The target was the flagellar protein FlgN from Ferrimonas, in a sequence that may be a single domain of it.

Target sequence: MSNGALSPLIDAQLGRLQALQDLLEQETQALLERDAETIESLLKQKLRALEELNQADQALANHPELTTLKADEAAMAGVDRCRQRLTLCKERNQHNSQLAEQYLASLGRLQQILNATRNPNAMTYNQEGTTTTGGRLGKAIKA

Starting binder, 66 residues: MLDLIKEVIKEFLQMDLYRLIIVFFHNMDGEDAIEKMKEIFEKFRKSKDPSSKKKLFRELLEELEE

Folding the sequences together gives this model.
Amino acid sequence: MSNGALSPLIDAQLGRLQALQDLLEQETQALLERDAETIESLLKQKLRALEELNQADQALANHPELTTLKADEAAMAGVDRCRQRLTLCKERNQHNSQLAEQYLASLGRLQQILNATRNPNAMTYNQEGTTTTGGRLGKAIKA
Amino acid sequence: MLDLIKEVIKEFLQMDLYRLIIVFFHNMDGEDAIEKMKEIFEKFRKSKDPSSKKKLFRELLEELEE
Repeated sequence: MSNGALSPLIDAQLGRLQALQDLLEQETQALLERDAETIESLLKQKLRALEELNQADQALANHPELTTLKADEAAMAGVDRCRQRLTLCKERNQHNSQLAEQYLASLGRLQQILNATRNPNAMTYNQEGTTTTGGRLGKAIKA
Repeated sequence: MLDLIKEVIKEFLQMDLYRLIIVFFHNMDGEDAIEKMKEIFEKFRKSKDPSSKKKLFRELLEELEE
């Protein structure tokens, strides 16, 4: 009987997911405040937290008693709690991704520069086309 | 759990790309940041698996230290 053998490992994973959720909540605030220094620090902490989660998940996947997991009610209750917390983390991360996209969009001058770079012929046409675009294939074919 | 975390990590690294770009934008002049953004997107597009994306992410964060 090893009903308790997986539960401590699963409880530890729940704690790691709770720590990840806390990092994600701090990230929400940093994004709202445009606090790039905090965003950078949280990215480092989040990467470490994800590495720890992955290592622990692999240890569980390789655990000798994994095949009896479904018969272990305490372990399965812990797995369900981890799934619930993971869903909350995913939802928060998706929200933060939307905030990050808004943050990038607020740097709108970047898109103007990229558009001007992507369309050098438009700049040429605009300069020449002011007088000659009638009829116009718009081929500065001669240019 | 039991491969659940693997899929989440892949999703998180992809979504975190925008945060990483924001950080580079605040650590560089605007024109340098544009070139860095293009470089980062290209490197992530070439990076095919979560382990490679994670390594690239870590290297970019270390680059910001300097």

Every structure described here, and every effect on binding, was computed by a structure prediction model that scored the modelled interface; nothing was measured at the bench.

Step 1 combined p.Phe12Met + p.Ile22Val, both in the binder's first helix. Phe12 lay against the target's Leu20, Leu24, Lys46, Leu50, Cys89, Lys90 and Asn93, while Ile22 touched the target's Ala100, Tyr103 and Leu104. The pair is predicted to be harmful, and the starting design remained the current lead. The model no longer placed the binder with confidence, so there were no new contacts to read. A likely reason is lost bulk, since both new side chains fill less space than the old ones, but the two edits were not separated.

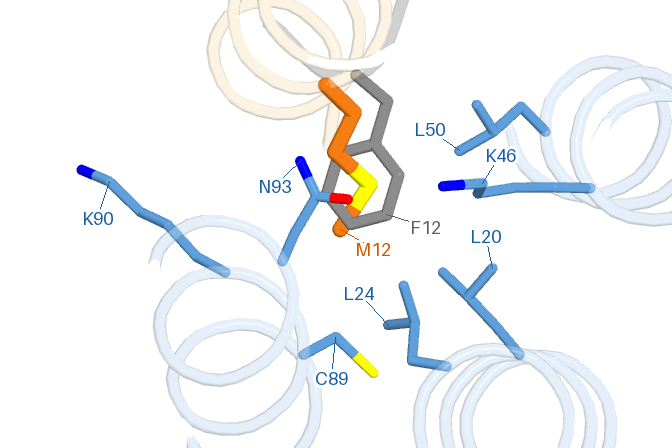
Close-up of p.Phe12Met, with the old side chain in gray, the new one in orange and the target's Leu20, Leu24, Lys46, Leu50, Cys89, Lys90 and Asn93 in blue. These views use one predicted model apiece and draw its polar contacts as dashes; the text goes by what most predictions agree on, which may be fewer bonds.

Step 2 tried p.Val23Ile + p.Lys54Arg. Val23, in the first helix, touched the target's Ile39 and Glu40; Lys54, in the third, lay along the target's Leu47 and Glu51. The change is predicted to be harmless, with no gain to justify adopting it, so the current lead stayed. Ile23 kept both of Val23's contacts, and Arg54 kept Leu47 but not Glu51. Elsewhere, the binder's Tyr18 lost its contact with the target's Glu101, and Arg58 lost Leu47. Both swaps were conservative, one between greasy side chains and one between positive ones, which probably explains the small effect.

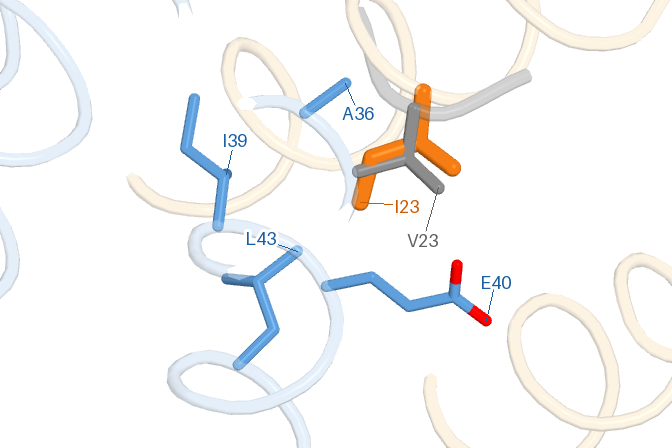
Close-up of p.Val23Ile beside the target's Ala36, Ile39, Glu40 and Leu43.

Step 3 paired p.Leu61Phe + p.Leu64Asn on the third helix. Leu61 rested on the target's Leu43 and Lys44, and Leu64 made only marginal contact with the target's Glu40. Together they are predicted to be harmful, and the current lead was kept. The binder's placement became uncertain. Phenylalanine may be too large for the space leucine had filled, although this step alone could not show which edit mattered.

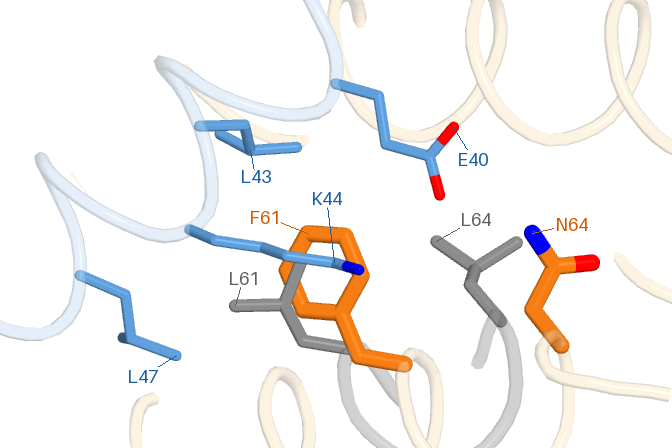
Close-up of p.Leu61Phe and p.Leu64Asn with the target's Glu40, Leu43, Lys44 and Leu47.

Step 4 introduced two tyrosines into the first helix, p.Leu2Tyr + p.Arg19Tyr. Leu2 touched the target's Leu60, Ala61 and Leu66. Arg19 was far busier: it lay against the target's Glu27, Ile39, Leu43, Asn96 and Ser97, formed a salt bridge with Glu27, and hydrogen-bonded to both the side chain and the backbone of Asn93, all while sitting close to the like-charged Lys46. The pair is predicted to be harmful and was not carried forward. No reliable pose emerged. Tyrosine cannot replace arginine's charge opposite Glu27, which may have contributed, but the share of each edit is unknown.

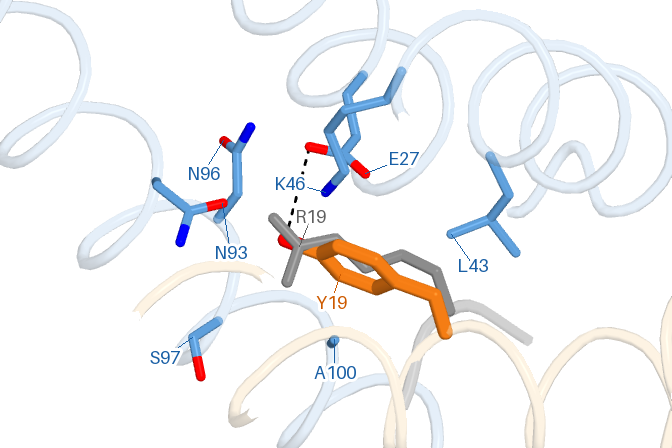
Close-up of p.Arg19Tyr with the target's Glu27, Leu43, Lys46, Asn93, Asn96, Ser97 and Ala100.

Step 5 made p.Met1Phe + p.Asp16Glu. Met1, in the loop ahead of the first helix, touched the target's Gln13, Val79 and Cys82. Asp16, in that helix, formed a salt bridge with the target's Lys46 and rested on Leu43, with the like-charged Glu27 nearby. This combination is predicted to be harmful, leaving the current lead in place. The model lost confidence in the arrangement. Because glutamate keeps aspartate's charge, a change in size at one or both positions is the likelier problem.

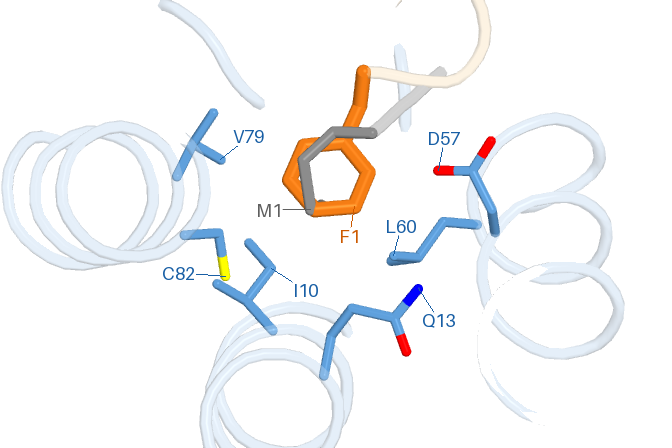
Close-up of p.Met1Phe with the target's Ile10, Gln13, Asp57, Leu60, Val79 and Cys82.

Step 6 was a single edit, p.Met15Glu, in the first helix, where Met15 packed against the target's Gln94 and Ser97. It is predicted to be harmless, and the current lead was retained. Glu15 made only slight contact with the target's Asn93 and Ser97. These neighbors are polar, so a charged side chain could plausibly be accommodated there as well as a greasy one.

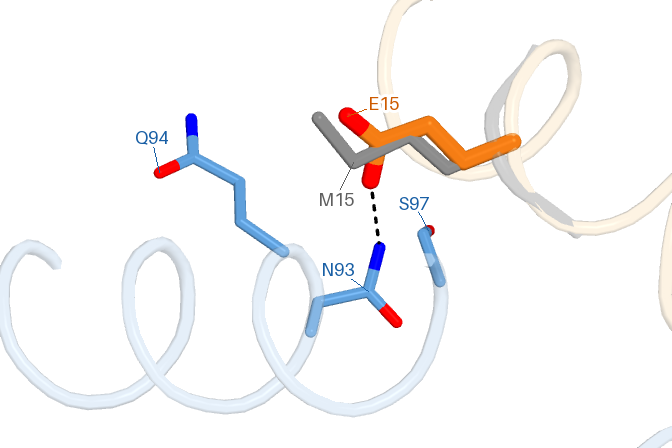
Close-up of p.Met15Glu with the target's Asn93, Gln94 and Ser97.

Step 7 replaced a second-helix lysine, p.Lys38Leu. Lys38 had no lasting contact with the target. Even so, the edit is predicted to be harmful, and the lysine stayed. The variant had no trustworthy placement, and the contacts do not explain why.

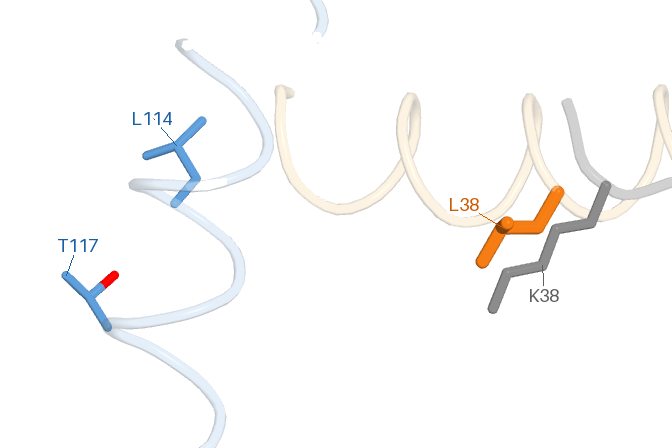
Close-up of p.Lys38Leu with the target's Leu114 and Thr117.

Step 8 shortened an acid in the third helix, p.Glu65Asp, where Glu65 formed a salt bridge with the target's Lys44. The edit is predicted to be harmless, and the current lead did not change. Asp65 kept the salt bridge but now sat near the target's Glu40, which carries the same charge. Elsewhere, the binder's Lys38 gained contact with the target's Ala116, and Arg19 lost Ser97. Retaining the negative charge opposite Lys44 probably accounts for the tolerance.

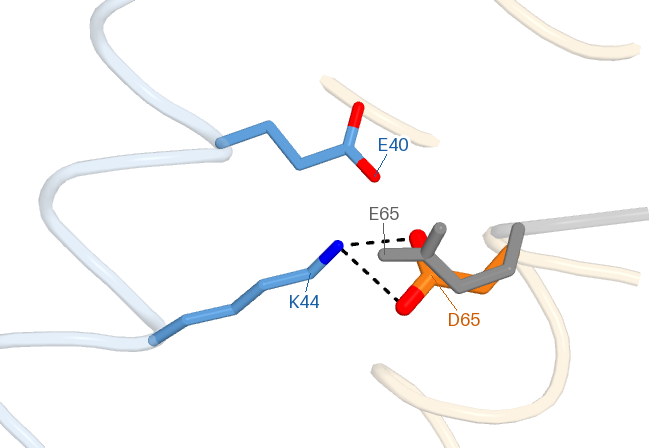
Close-up of p.Glu65Asp with the target's Glu40 and Lys44.

Step 9 returned to the third helix with p.Leu61Lys alone, again removing the leucine that rested on the target's Leu43 and Lys44. It is predicted to be harmful, so Leu61 was kept. The binder could not be placed with confidence. Lysine brings a positive charge next to the target's own Lys44, a likely source of repulsion.

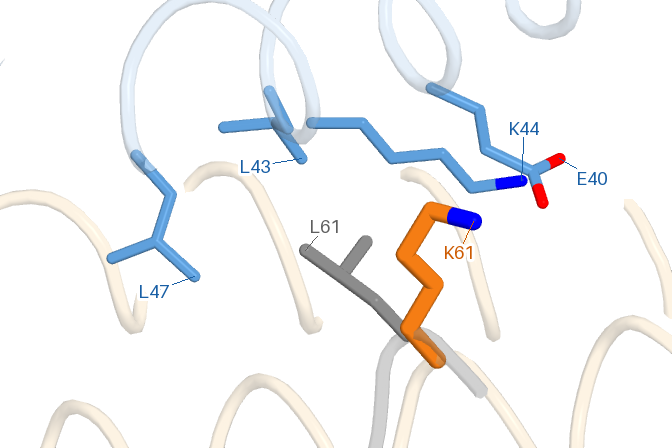
Close-up of p.Leu61Lys, laid onto the earlier design's pose, with the target's Glu40, Leu43, Lys44 and Leu47.

Step 10 put two aspartates into the first helix, p.Phe12Asp + p.Val23Asp. Phe12 still sat among the target's Leu20, Leu24, Lys46, Leu50, Cys89, Lys90 and Asn93, and Val23 against Ile39 and Glu40. The pair is predicted to be harmful, and neither edit was adopted. The pose became unreliable. Small, charged aspartate is poorly suited to the greasy neighbors at both positions, though the individual effects remain unresolved.

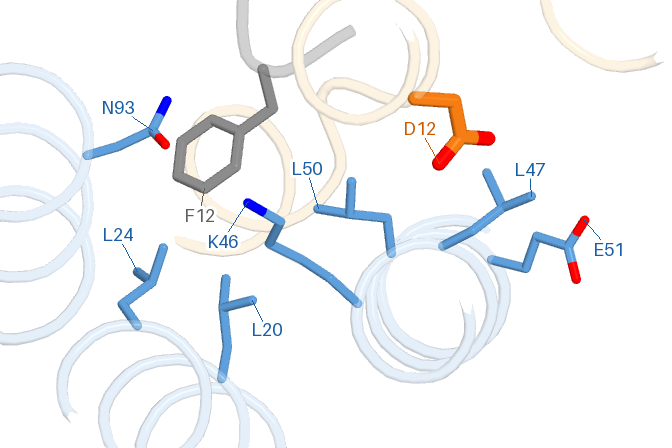
Close-up of p.Phe12Asp, laid onto the earlier design's pose, with the target's Leu20, Leu24, Lys46, Leu47, Leu50, Glu51 and Asn93.

Step 11 changed two third-helix neighbors, p.Phe57Lys + p.Leu61Asn. Phe57 touched the target's Leu43, and Leu61 touched Leu43 and Lys44. Together the edits are predicted to be harmful, so both original residues remained. The model found no dependable placement. The likely cause is the loss of greasy surface facing Leu43, with the contribution of each edit unsettled.

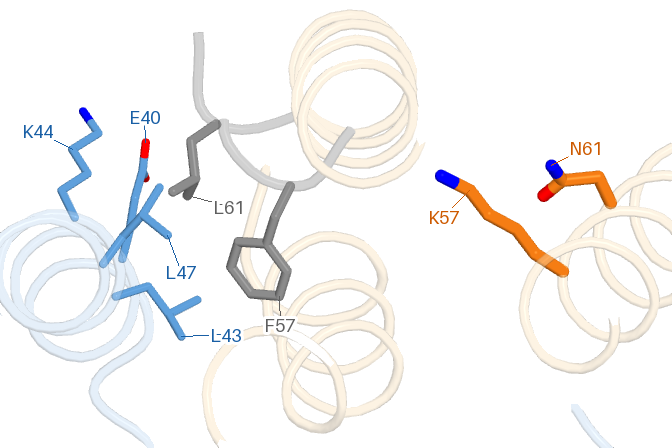
Close-up of p.Phe57Lys and p.Leu61Asn, laid onto the earlier design's pose, with the target's Glu40, Leu43, Lys44 and Leu47.

Step 12 joined p.Arg19Lys + p.Leu61Glu. Arg19 had the same broad set of contacts as in step 4, including the salt bridge with the target's Glu27, and Leu61 again lay on Leu43 and Lys44. The result is predicted to be harmful, and the current lead stood. Confidence in the pose was lost. Lysine preserves the positive charge at position 19, so the charged group replacing Leu61 beside the target's Leu43 is a reasonable suspect, but the step does not prove it.

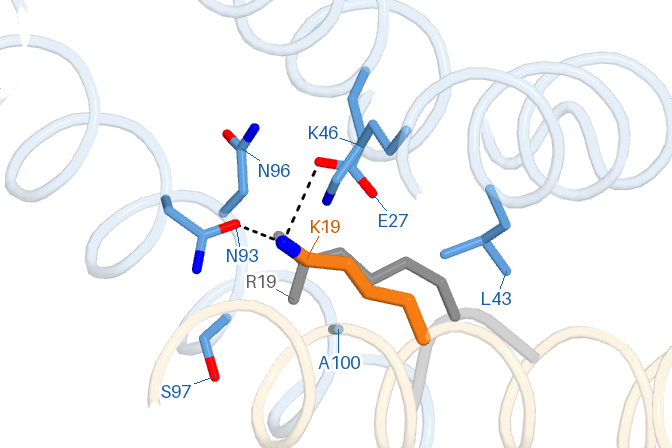
Close-up of p.Arg19Lys with the target's Glu27, Leu43, Lys46, Asn93, Asn96, Ser97 and Ala100.

Step 13 tested p.Leu61Phe by itself, without the asparagine that accompanied it in step 3. The leucine's partners were still the target's Leu43 and Lys44. The edit is predicted to be harmful, and leucine was kept. As before, no secure pose was found. Phenylalanine is greasy too, so its greater size is the likelier fault, and this edit is enough to cause harm without the change at position 64.

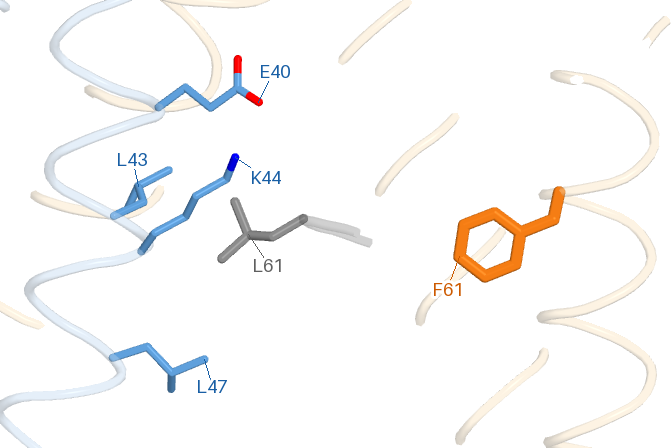
Close-up of p.Leu61Phe, laid onto the earlier design's pose, with the target's Glu40, Leu43, Lys44 and Leu47.

Step 14 made p.Pro50Val near the start of the third helix, at a residue with no lasting contact with the target. It is predicted to be helpful, and the valine was carried forward into a new current lead. Val50 made no steady contact either. Elsewhere, the binder's Phe25 gained the target's Leu104 and Phe57 gained Leu47, while Glu11 lost its hydrogen bond to Gln94. Any benefit must be indirect, and the contacts do not show how it arose.

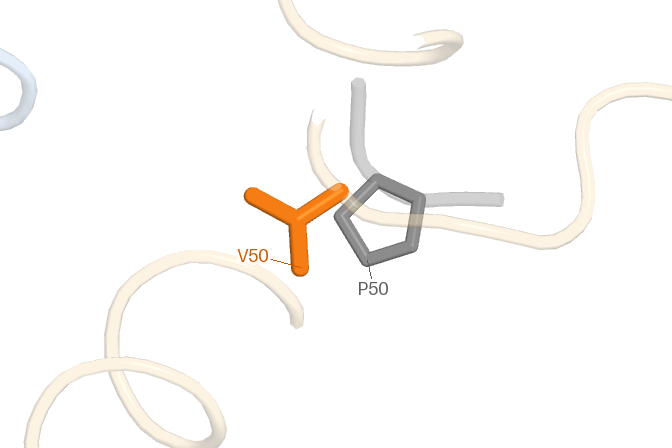
Close-up of p.Pro50Val, where no target residue is close enough to be drawn.

Step 15, built on that lead, combined p.Arg19Leu + p.Lys54Leu. Arg19 now lay against the target's Glu27, Ile39, Leu43, Asn96 and Ala100, with a salt bridge to Glu27, a hydrogen bond to Asn93 and the like-charged Lys46 close by. Lys54 touched the target's Leu47. The pair is predicted to be strongly helpful, and both leucines joined the current lead. Leu19 settled against the target's Glu27, Leu31 and Leu43, and Leu54 against Leu50, Glu51 and Asn54. The binder's Met15 gained Asn96 and Ser97 and Val50 gained Asn54, while His26 lost Tyr103. Greasy side chains probably suit the target's leucines here better than charged ones, but the edits were not tested apart.

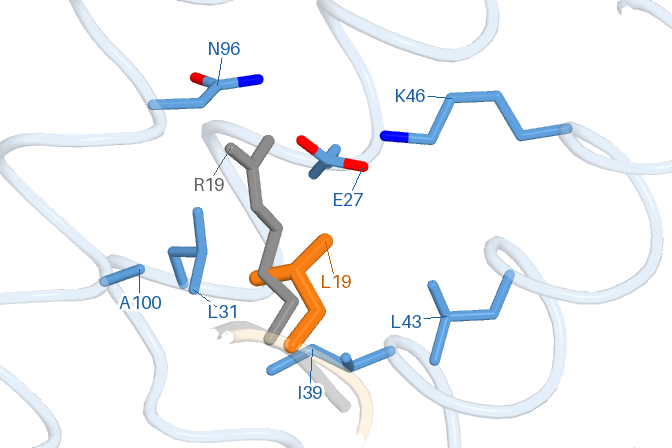
Close-up of p.Arg19Leu with the target's Glu27, Leu31, Ile39, Leu43, Lys46, Asn96 and Ala100.

Step 16 tried p.Leu4Tyr + p.Asp16Glu in the first helix. Leu4 touched the target's Leu86; Asp16 rested on Leu43 and Lys46, formed a salt bridge with Lys46 and sat near the like-charged Glu27. The pair is predicted to be strongly harmful and was dropped. Yet Tyr4 still touched Leu86, and Glu16 kept all of Asp16's contacts and added Leu50. Around them, the binder's Leu19 exchanged the target's Leu31 for Ile39, Met15 gained Ala100 and Ile21 gained Leu104, while Phe57 lost Leu43 and Arg58 lost Leu47. Those modest shifts do not account for so large a drop.

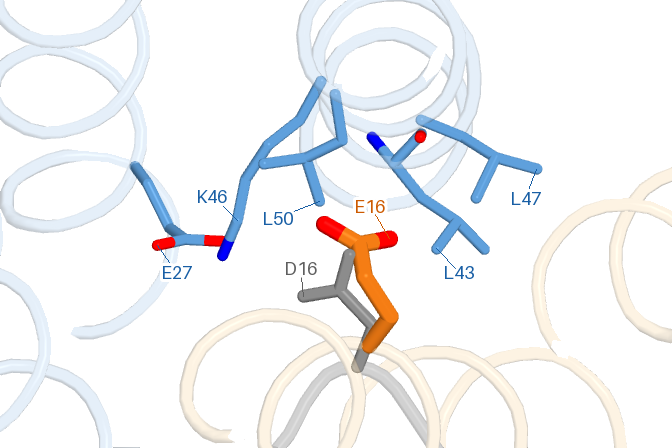
Close-up of p.Asp16Glu with the target's Glu27, Leu43, Lys46, Leu47 and Leu50.

Step 17 joined p.Ile5Leu + p.Ile21Ser, also in the first helix. Ile5 touched the target's Asp57 and Leu86, and Ile21 only grazed Leu104. The pair is predicted to be helpful, and both edits were carried forward. Leu5 kept its partners and added the target's Leu53, while Ser21 rested on Ile113. The binder's Lys6 gained a hydrogen bond to Asn54, and Ile34 and Phe41 both gained Ile113. Leucine's extra greasy contact at position 5 may have helped, but the serine's share is unknown.

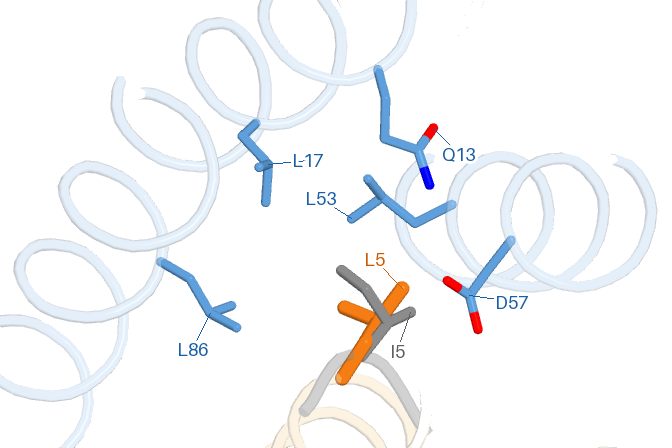
Close-up of p.Ile5Leu with the target's Gln13, Leu17, Leu53, Asp57 and Leu86.

Step 18 made p.Met15Glu + p.Tyr18Pro. In this lead, Met15 lay against the target's Asn93, Asn96 and Ser97, and Tyr18 against Glu101, Leu104, Ile113 and Thr117. The combination is predicted to be harmful, so the current lead held. Glu15 hydrogen-bonded to Asn93, touched Gln94 and Ser97, and made a backbone hydrogen bond to Ser97. Pro18 reached only Ala100 and Glu101. The binder's Leu13 lost Leu50, Asp16 lost its packing on Lys46, and Leu19 traded Leu43 for Ala100; Leu2 gained Cys82 and Ser21 gained Leu104. Proline is much smaller than tyrosine and has no aromatic ring, so it is the likelier culprit, especially as Glu15 alone was tolerated in step 6, though in an earlier lead.

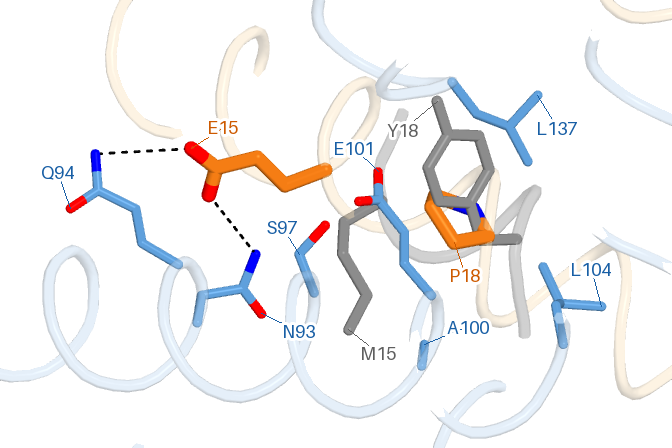
Close-up of p.Met15Glu and p.Tyr18Pro with the target's Asn93, Gln94, Ser97, Ala100, Glu101, Leu104 and Leu137.

Step 19 paired p.Leu2Met + p.Phe25His. Leu2 now touched the target's Asp57, and Phe25 packed against Leu104, Leu107, Arg109 and Ile113. The pair is predicted to be harmful, and neither edit was kept. Met2 still touched Asp57, but His25 retained only Leu107 and Arg109. The binder also lost Lys6's hydrogen bond to Asn54 and Glu31's salt bridge with Arg109. Histidine is smaller and more polar than phenylalanine, a plausible reason for the poorer fit beside Leu104 and Ile113.

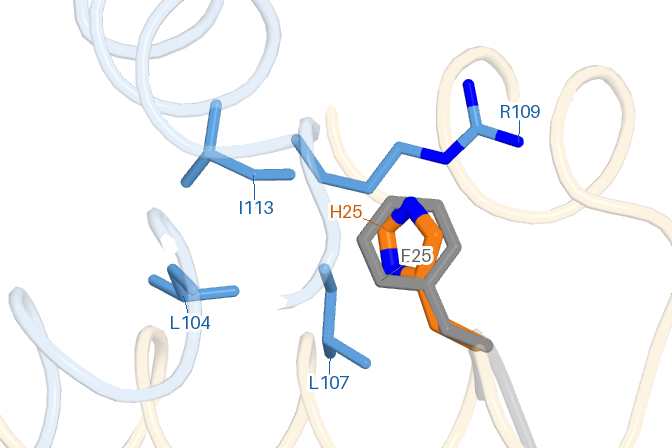
Close-up of p.Phe25His with the target's Leu104, Leu107, Arg109 and Ile113.

The best design was therefore the lead from step 17, carrying p.Ile5Leu + p.Arg19Leu + p.Ile21Ser + p.Pro50Val + p.Lys54Leu. Relative to the starting design, this set is predicted to be strongly helpful, with a confidently modelled interface.

Final binder: MLDLLKEVIKEFLQMDLYLLSIVFFHNMDGEDAIEKMKEIFEKFRKSKDVSSKLKLFRELLEELEE

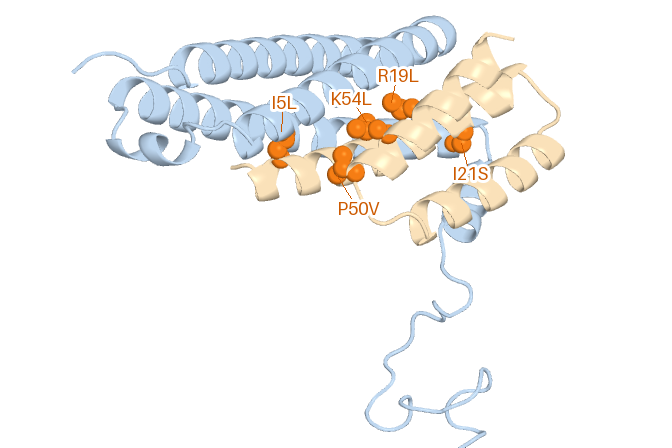
The whole final complex, with the target in pale blue, the binder in pale orange and the side chains that differ from the start as orange spheres.

For this target, the predictions favor a binder whose first helix presents a long greasy face, supported by the second and third helices. Phe12 is its broadest greasy contact, set among the target's Leu20, Leu24, Leu50 and Cys89; methionine and aspartate there both appeared in harmful pairs, so a large aromatic looks the safest choice. Aromatics are also favored at positions 18 and 25, near the target's Leu104 and Ile113, although their replacements were tested only alongside other edits.

Leu61 carries the clearest lesson. Phenylalanine and lysine each did harm alone, and asparagine and glutamate did so in company, so the spot beside the target's Leu43 and Lys44 seems to want leucine itself. Leucine is also favored at positions 19 and 54, and at position 5, but on the evidence of helpful pairs only. At position 19, giving up the salt bridge with the target's Glu27 was compatible with a strong predicted gain, whereas lysine and tyrosine appeared there only in harmful pairs. A visible polar contact is therefore not always worth preserving.

Charge still has its place. An acid at position 65 suits the target's Lys44, with glutamate and aspartate both tolerated. Asp16 pairs with the target's Lys46 and is best left alone, since glutamate appeared there in two harmful combinations, though never by itself. The salt bridges from Lys6 to the target's Asp57, Glu31 to Arg109 and Arg58 to Glu51 are reasonable to keep, but no edit tested them directly.

Some positions are more forgiving: isoleucine at 23 was harmless alongside another conservative edit, and glutamate at 15 was harmless alone. Others matter without an obvious contact, as valine at 50 helped and leucine at 38 hurt. What the predictions advise against is placing charge or extra bulk at Leu61, shrinking the large aromatics, and assuming that a residue away from the target is free to change.